# Redesigning a minibinder against a bacterial Activator of Hsp90 ATPase homologue domain

The surface covered by the binder ran along a helix near the target's C-terminus, across an adjoining cluster of aromatic side chains, and out to a glycine-rich turn between strands. The target was a bacterial Activator of Hsp90 ATPase homologue 1/2-like C-terminal domain-containing protein, and the binder was a helical miniprotein of 72 residues.

Target sequence: MSAKPVEIIEIFDTSIDKVWTALTTKSAFDKWYFDIETFVPEVGFDFEFYGGSYLHHCKIVEIEPTKKLVYTWKYPVYEGNSIVTFRLEELTDEIGPQTKLTLIHEGIETFPPDDKNFSRESFEAGWTEIIRISLKNYLEGNSEEDSKVE

Starting binder: MSRKLIERLIELLDTPMPLHWMEERLTRFFDPESRAKAKALFDKARENKTEEDEEEAKRFLREKLEEMLARQ

A model of the two together, with the target as the first chain:
């Protein structure tokens, strides 16, 4: 059985350090991600948060500063275990700092198959909002998007 | 909160994103009373597992977001 993971790729017009900070800092999470009470970017660190009424539990399993962050992703009340990977790559070009972020979510097929909220399509749509709308808005700033320079 | 961001949030109501993420992520800018109403509607949809309750919850979010957009 072959299960297709969710994969979201986005390029931000900002430095890799800024993206990494956004992925590892509680005060940043409050602006773009979920309300995670405590986050310590160390392998083995467990954290929990609610998305609506659903409790999420994650454990960090890999960190390579400015390059890779991996944590398990499961719902204690439901069966299944998955893995979320954030991978960063600095793009070398002539215009300025750009960072490529690749989000990969594997193991979604292990969640309850009769709940459409746990479908690959649902997670793909949700991660698209999180990465391409919320994170992008955070990294590029609300007021700067409203301003016309020309 | 910018007009552009609100417009993008309204578009999410037509996506298949997880309902519990939809609630959490779209209501973070709501006043406390509206946020509590949204929670009650999404809890009802989760418990009953009906399309009617889902659509009621989404309709409330759309109405509220459109009110916010009109004030920008």
């Amino acid at each position: 059985m072959s299960a297709k993971p969710v994969e979201i790729i986005e390029i931000f017009d900002t430095s890799i350090d800024k993206v990494w900070t956004a992925l590892t800092t509680k005060s940043a999470f409050d602006k773009w991600y979920f309300d995670i009470e405590t986050f310590v970017p160390e392998v083995g660190f467990d954290f929990e948060f609610y998305g609506g009424s659903y409790l999420h539990h994650c454990k960090i399993v890999e960190i390579e500063p400015t390059k890779k962050l991996v944590y398990t992703w499961k719902y204690p009340v439901y069966e299944g275990n998955s893995i979320v990977t954030f991978r960063l790559e600095e793009l070398t070009d002539e215009i300025g700092p750009q960072t490529k972020l690749t989000l990969i979510h594997e193991g979604i097929e292990t969640f309850p198959p009769d709940d459409k909220n746990f479908s690959r399509e649902s997670f793909e749509a949700g991660w698209t909002e999180i990465i391409r709308i919320s994170l992008k808005n955070y990294l590029e700033g609300n007021s700067e998007e409203d301003s016309k320079v020309e | 909160m910018s007009r552009k961001l609100i417009e993008r949030l309204i578009e999410l109501l037509d996506t298949p994103m997880p309902l519990h993420w939809m609630e959490e992520r779209l209501t973070r800018f709501f006043d406390p009373e509206s946020r509590a109403k949204a929670k009650a509607l999404f809890d009802k949809a989760r418990e009953n597992k009906t399309e009617e309750d889902e659509e009621e919850a989404k309709r409330f979010l759309r109405e509220k977001l459109e009110e916010m957009l009109a004030r920008q």

All structures and effects on binding described here were computed, and none has been tested experimentally. Each trial was made on, and compared with, the best design so far, called the working design.

## The binder's second helix and its flanking loops

Trial 1, Glu24→Met, was expected to hurt binding. In the binder's second helix, Glu24 had rested against target Phe34 and Gly51 and hydrogen-bonded to the backbone of Gly52. Methionine kept only the Phe34 contact, and binder Arg25 slipped off that same ring. The exposed backbone of the turn probably needed a polar partner, a role methionine fills poorly.

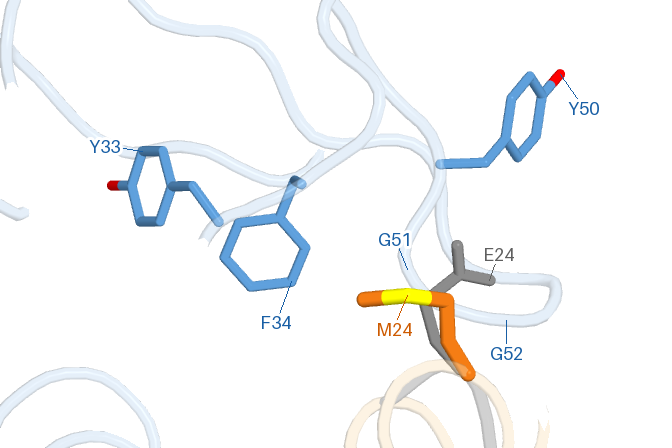
Glu24→Met near target Phe34, Gly51 and Gly52, with the old side chain in gray, the new one in orange and target residues in blue. Here and below, any dashes link polar atoms that lie close in one sampled model; some don't hold up in repeat predictions, and the text doesn't count them.

With Trp21→Phe in trial 2, the modelled interface deteriorated sharply. The tryptophan had sat among target Phe34, Trp73, Phe123, Gly126, Trp127 and Ile130 and formed a hydrogen bond to His56. Phenylalanine kept most of that packing but lost Trp127 and the bond, while binder His20 traded target Gly51 for Tyr75. This pocket seemed to need both the bulk of the indole and its NH donor.

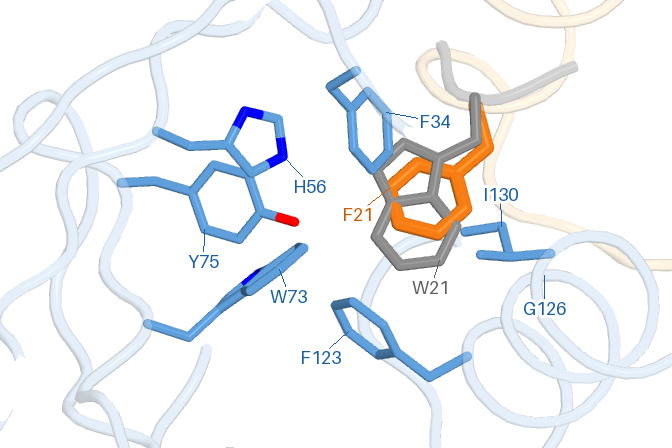
Trp21→Phe among target Phe34, His56, Trp73, Phe123 and Ile130.

Trial 3 introduced Arg25→Glu, and the variant was predicted to bind far more weakly. Arg25 had packed against target Tyr33, Phe34, Glu129 and Ile130, made a salt bridge with Glu129, and hydrogen-bonded to Ser134 and the backbone of Trp32 and Tyr33. The variant could not be placed reliably on the target. A carboxylate would plausibly be repelled by Glu129, and it cannot donate hydrogen bonds to backbone carbonyls.

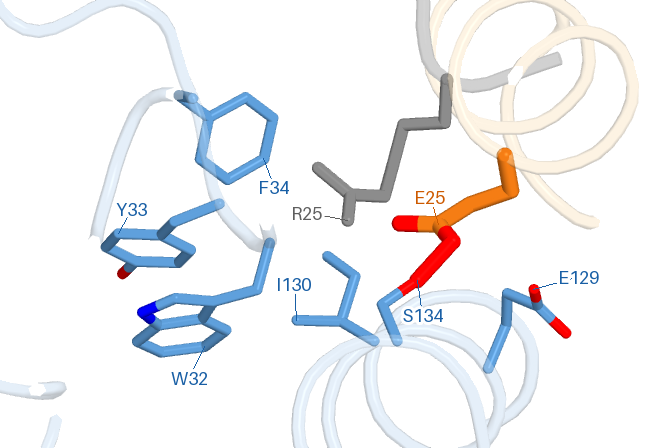
Arg25→Glu with target Trp32, Tyr33, Glu129 and Ser134.

The paired edits of trial 4, Glu23→Gln/Arg28→Gln, underperformed badly in silico. Position 23 only grazed the target's turn in either form, but in the loop after the second helix, Gln28 failed to keep arginine's hydrogen bond to target Ser134. The binder also shifted, separating its Pro16 from Ala125 and its Leu19 from Asn117, and breaking the backbone bond between its His20 and Gly52. Losing arginine's reach was a plausible cause, although neither edit was tested alone.

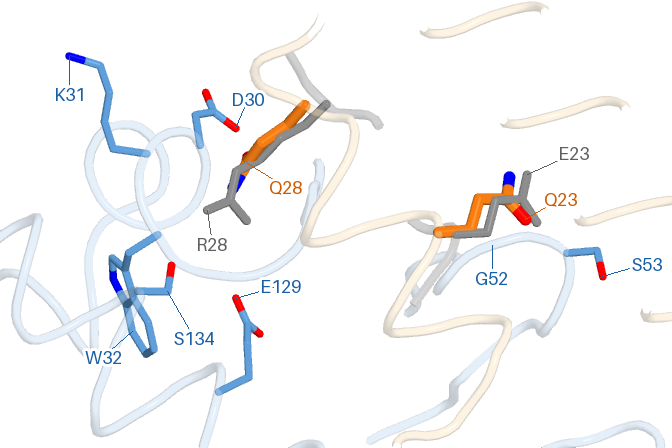
Glu23→Gln/Arg28→Gln with target Gly52, Ser53, Glu129 and Ser134.

Arg25→Leu, in trial 5, was predicted to destabilize the complex. Of arginine's partners on the target, leucine retained only Ile130, and binder Arg28 also let go of Ser134. New contacts from binder Pro18 to Phe123 and from His20 to Tyr75 did not compensate. A neutral side chain was apparently less disruptive than an acid, yet it left the salt bridge and hydrogen bonds unreplaced.

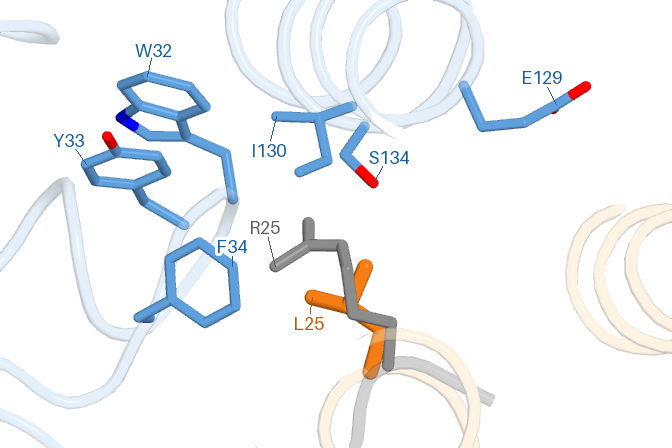
Arg25→Leu beside target Tyr33, Phe34, Glu129 and Ile130.

In trial 6, His20→Asn/Trp21→Leu was expected to hurt severely. His20 had lain against target Gly51 and Tyr54, with a backbone-to-backbone hydrogen bond to Gly52, while Trp21 filled the aromatic pocket. With both rings removed, no dependable binding arrangement emerged. Trial 2 suggested that shrinking Trp21 could have been enough, but the asparagine's share remained unknown.

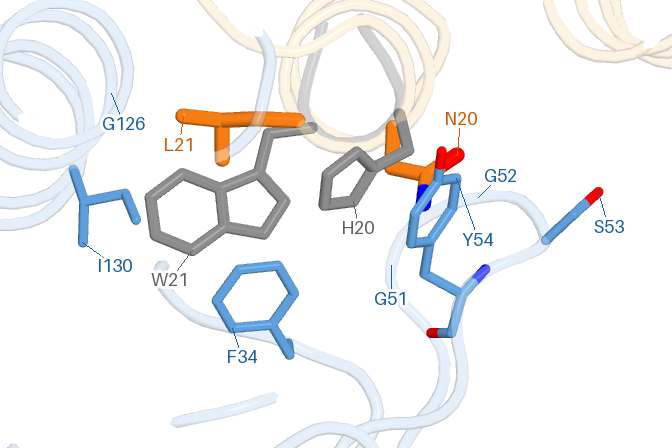
His20→Asn/Trp21→Leu laid onto the earlier design's pose, near target Phe34, Gly52, Tyr54 and Ile130.

Trial 7 tested His20→Leu, which underperformed in silico. Leucine kept target Tyr54 and reached Asn117, Phe118 and Phe123, but gave up Gly51 and the backbone bond to Gly52. The binder moved, gaining contacts with Ile133, Glu129 and Gly51 through other residues, while its Pro16 and Met17 left Ala125 and Pro16 lost its bond to Ser122. A branched aliphatic side chain may have fitted here only by displacing its surroundings.

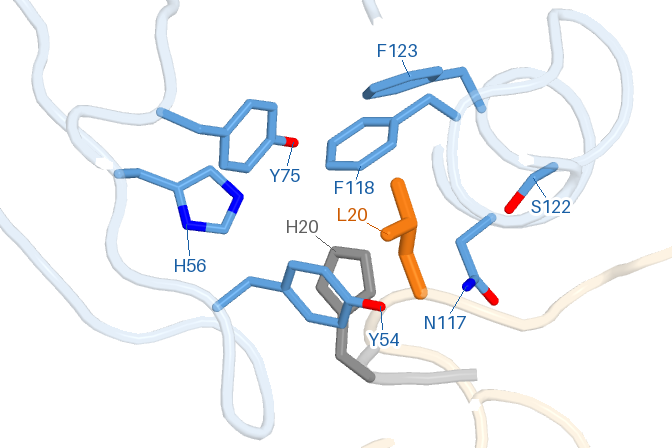
His20→Leu among target Tyr54, Asn117, Phe118 and Phe123.

For trial 8, Pro16→Ser/Pro18→Thr, the prediction was much weaker binding. In the loop before the second helix, Pro16 had packed on target Glu121 and Ala125 and bonded through its backbone to Ser122, which Pro18 also touched. The variant's position on the target was too uncertain to interpret. Prolines restrict the backbone, so replacing both may have loosened the loop.

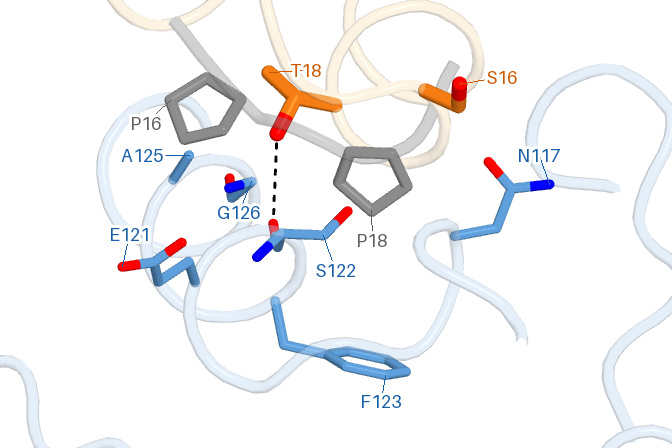
Pro16→Ser/Pro18→Thr near target Glu121, Ser122 and Ala125.

## The target's C-terminal helix and glycine-rich turn

Leu12→Val came in trial 9, and the modelled interface improved. Either side chain, projecting from the binder's first helix, packed against target Glu129, so the differences lay elsewhere. Binder Leu5 reached Asn137, Arg28 formed a salt bridge with Glu129, and Arg46 replaced Asp43 in bonding to Ser53, although Leu19 lost its packing on Asn117. The shorter valine may have let the helices settle together differently. This variant became the working design.

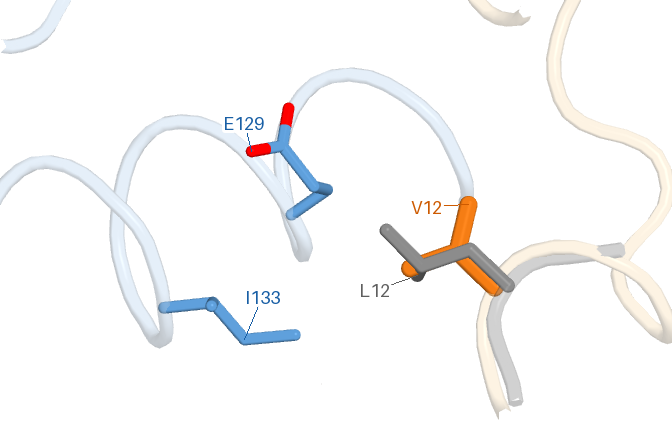
Leu12→Val next to target Glu129 and Ile133.

Trial 10 combined His20→Phe/Glu23→Gln and was predicted to bind more tightly. In the working design, His20 had packed only against target Gly51 and Tyr54. Phenylalanine kept these, added His56, Tyr75, Asn117 and Phe118, and made the backbone bond to Gly52. Gln23 settled against Gly52, and binder Asp43 regained Ser53.

A larger, flat ring probably suited this aromatic patch better than histidine or leucine had, but the gain belonged to the pair, and both edits were carried forward. The presence of Gln23 here also cast more suspicion on Arg28→Gln in trial 4.

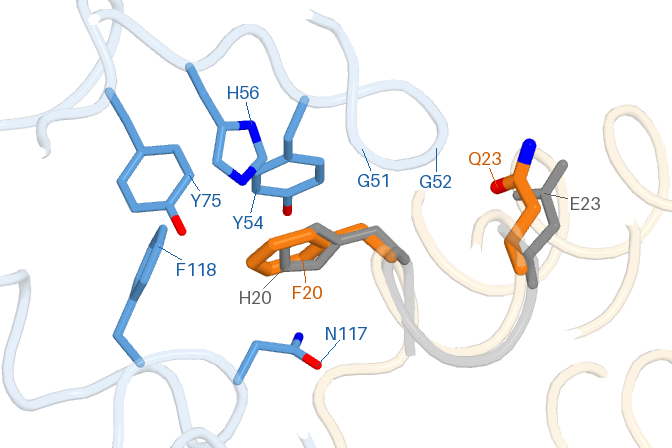
His20→Phe/Glu23→Gln with target Gly52, Tyr54, His56, Tyr75 and Phe118.

## The rim around the target's Glu129 and Ser134

Trial 11, Phe29→Tyr, was predicted to destabilize the complex substantially. This loop residue barely met the target, brushing Lys31 as phenylalanine and Ser134 as tyrosine. Binder Arg28 lost its salt bridge to Glu129 and leaned on Trp32, while Met17 gained Ala125. Such modest changes did not readily explain so large an effect.

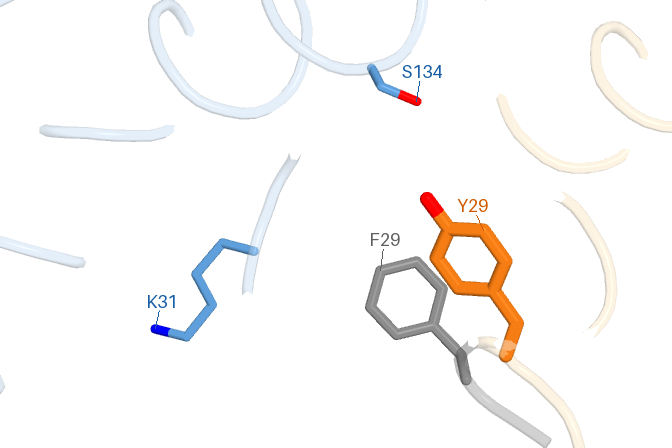
Phe29→Tyr near target Lys31 and Ser134.

Phe29→Leu, in trial 12, performed about the same as the working design in silico and was not adopted. Leucine made no lasting contact with the target. Again binder Met17 gained Ala125 and Arg28 lost its salt bridge, so that broken bridge alone could not account for the tyrosine result. The position may simply have tolerated nonpolar side chains better than an added hydroxyl.

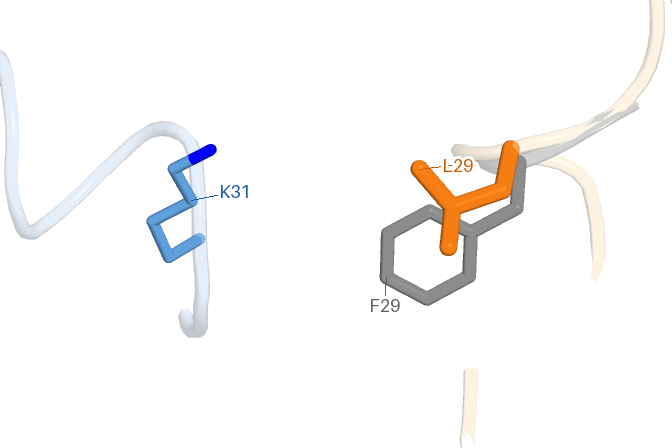
Phe29→Leu near target Lys31.

The modelled interface deteriorated greatly with Arg28→Pro in trial 13. Proline kept neither the salt bridge to target Glu129 nor the hydrogen bond to Ser134. Binder Pro16 also came off Glu121 and Arg25 off Phe34, though Met17 reached Ala125. Like glutamine earlier, proline lacked arginine's length and charge, and it may also have strained the loop.

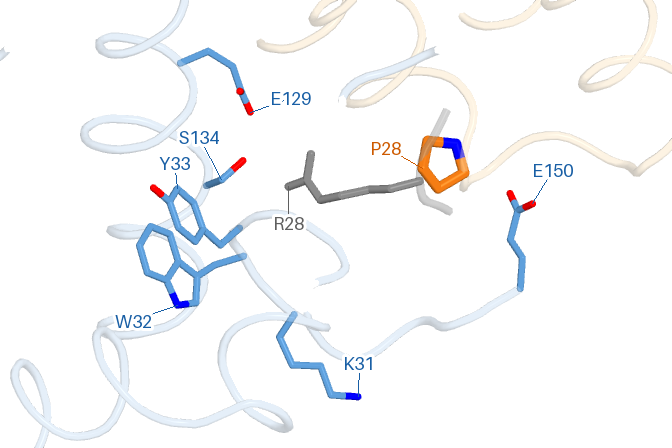
Arg28→Pro with target Trp32, Tyr33, Glu129 and Ser134.

Trial 14, Arg25→Phe, was predicted to bind more weakly. The ring preserved packing on target Tyr33, Phe34 and Ile130 but none of the polar bonds. Binder Arg8 picked up a salt bridge to Glu129, while Arg28 gave up its own and bonded to the backbone of Tyr33. Binder Leu5 and Pro18 lost Asn137 and Asn117, respectively. As with leucine, nonpolar packing seemed to cover only part of arginine's job.

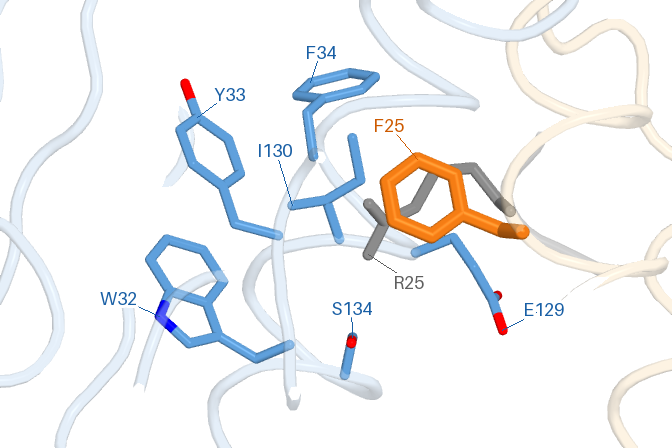
Arg25→Phe against target Tyr33, Phe34, Glu129 and Ile130.

## Around the target's Tyr54 and along its helix

Trial 15 made the edit Arg46→Leu, which outperformed the working design in silico and was kept. Both side chains, on the binder's third helix, packed against target Tyr54. With leucine present, binder Leu19 regained its packing on Asn117 and Lys39 formed a hydrogen bond to Ser53. A compact hydrocarbon probably covered the tyrosine ring at less cost than a flexible, charged side chain.

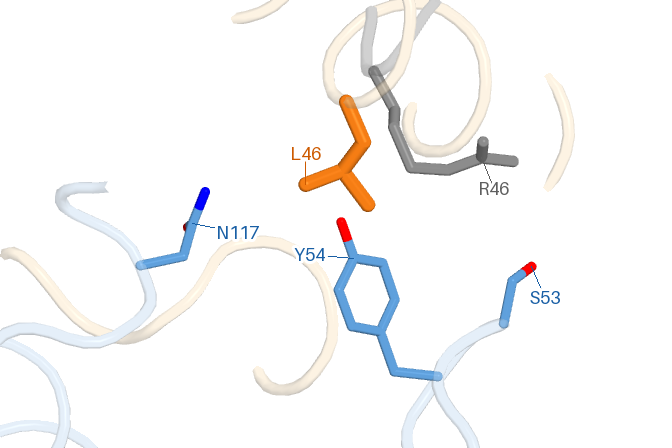
Arg46→Leu with target Ser53, Tyr54 and Asn117.

With Pro16→Gln in trial 16, predicted binding was essentially unchanged, and the working design stood. Glutamine lost proline's packing on target Glu121 and Ala125 but kept the backbone hydrogen bond to Ser122. Backbone placement therefore seemed to matter more than the ring here, which pointed tentatively to Pro18, or to the combined loss, as the trouble in trial 8.

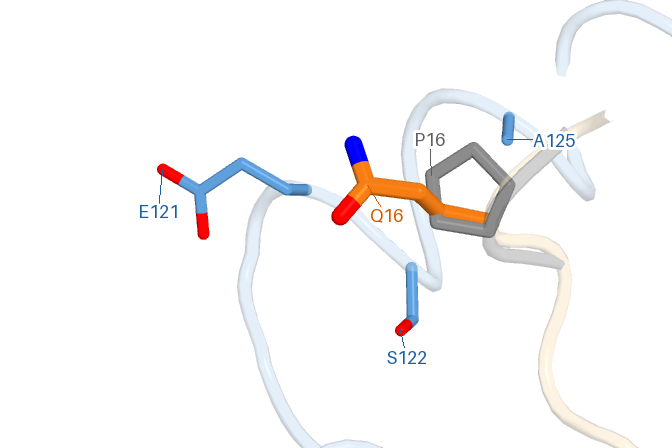
Pro16→Gln alongside target Glu121, Ser122 and Ala125.

Trial 17, Pro18→Asp/Arg25→Met, was expected to hurt binding considerably. Pro18 had rested on target Asn117 and Ser122, and Arg25 had held its polar network around Glu129. No trustworthy model of the complex resulted. Methionine could not have reproduced that network, and aspartate may have unsettled the loop, but their effects could not be separated.

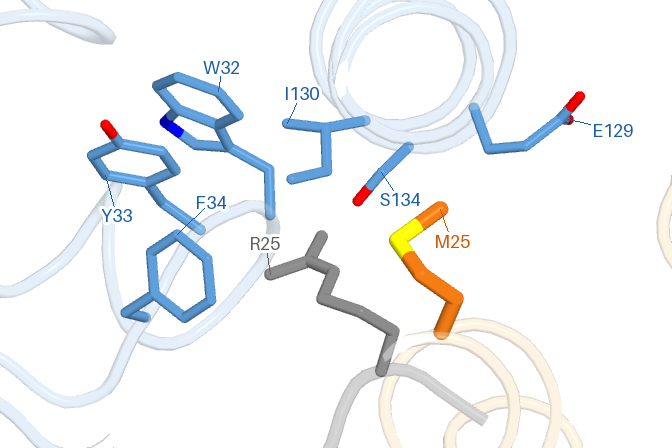
The Arg25→Met edit with target Trp32, Tyr33, Glu129 and Ser134.

## The whole interface

The best design came from trial 15 and carried Leu12→Val/His20→Phe/Glu23→Gln/Arg46→Leu. It far outperformed the starting binder in silico, and its interface was modelled with confidence.

Final binder: MSRKLIERLIEVLDTPMPLFWMQERLTRFFDPESRAKAKALFDKALENKTEEDEEEAKRFLREKLEEMLARQ

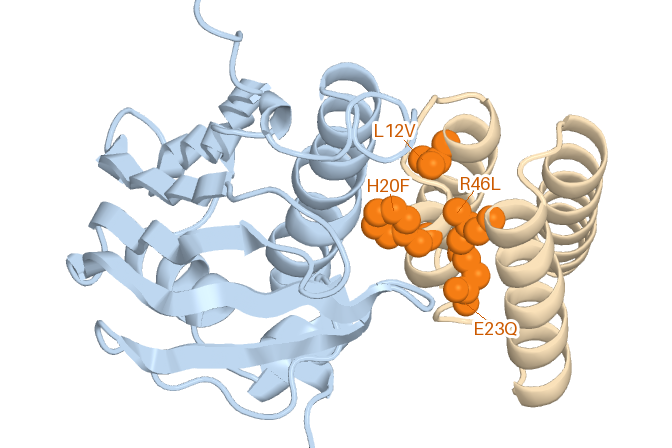
The final complex, with the target in pale blue, the binder in pale orange and side chains that differ from the start as orange spheres.

The predictions favored a binder centered on its second helix. That meant tryptophan at 21 to fill the aromatic pocket and bond to target His56, and arginine at 25 to engage Glu129, Ser134 and the backbone of Trp32 and Tyr33. Beside these, they favored a hydrogen-bonding glutamate at 24 facing Gly52 and phenylalanine at 20, tested only together with Gln23.

At the edges, the preferred binder residues were arginine at 28, the compact valine at 12 and leucine at 46 against target Tyr54. Pro18 looked worth keeping, though it was never changed alone, while position 16 tolerated glutamine and position 29 leucine. The models argued against a smaller residue at 21, an acidic or nonpolar one at 25, methionine at 24, leucine at 20, proline at 28 and tyrosine at 29.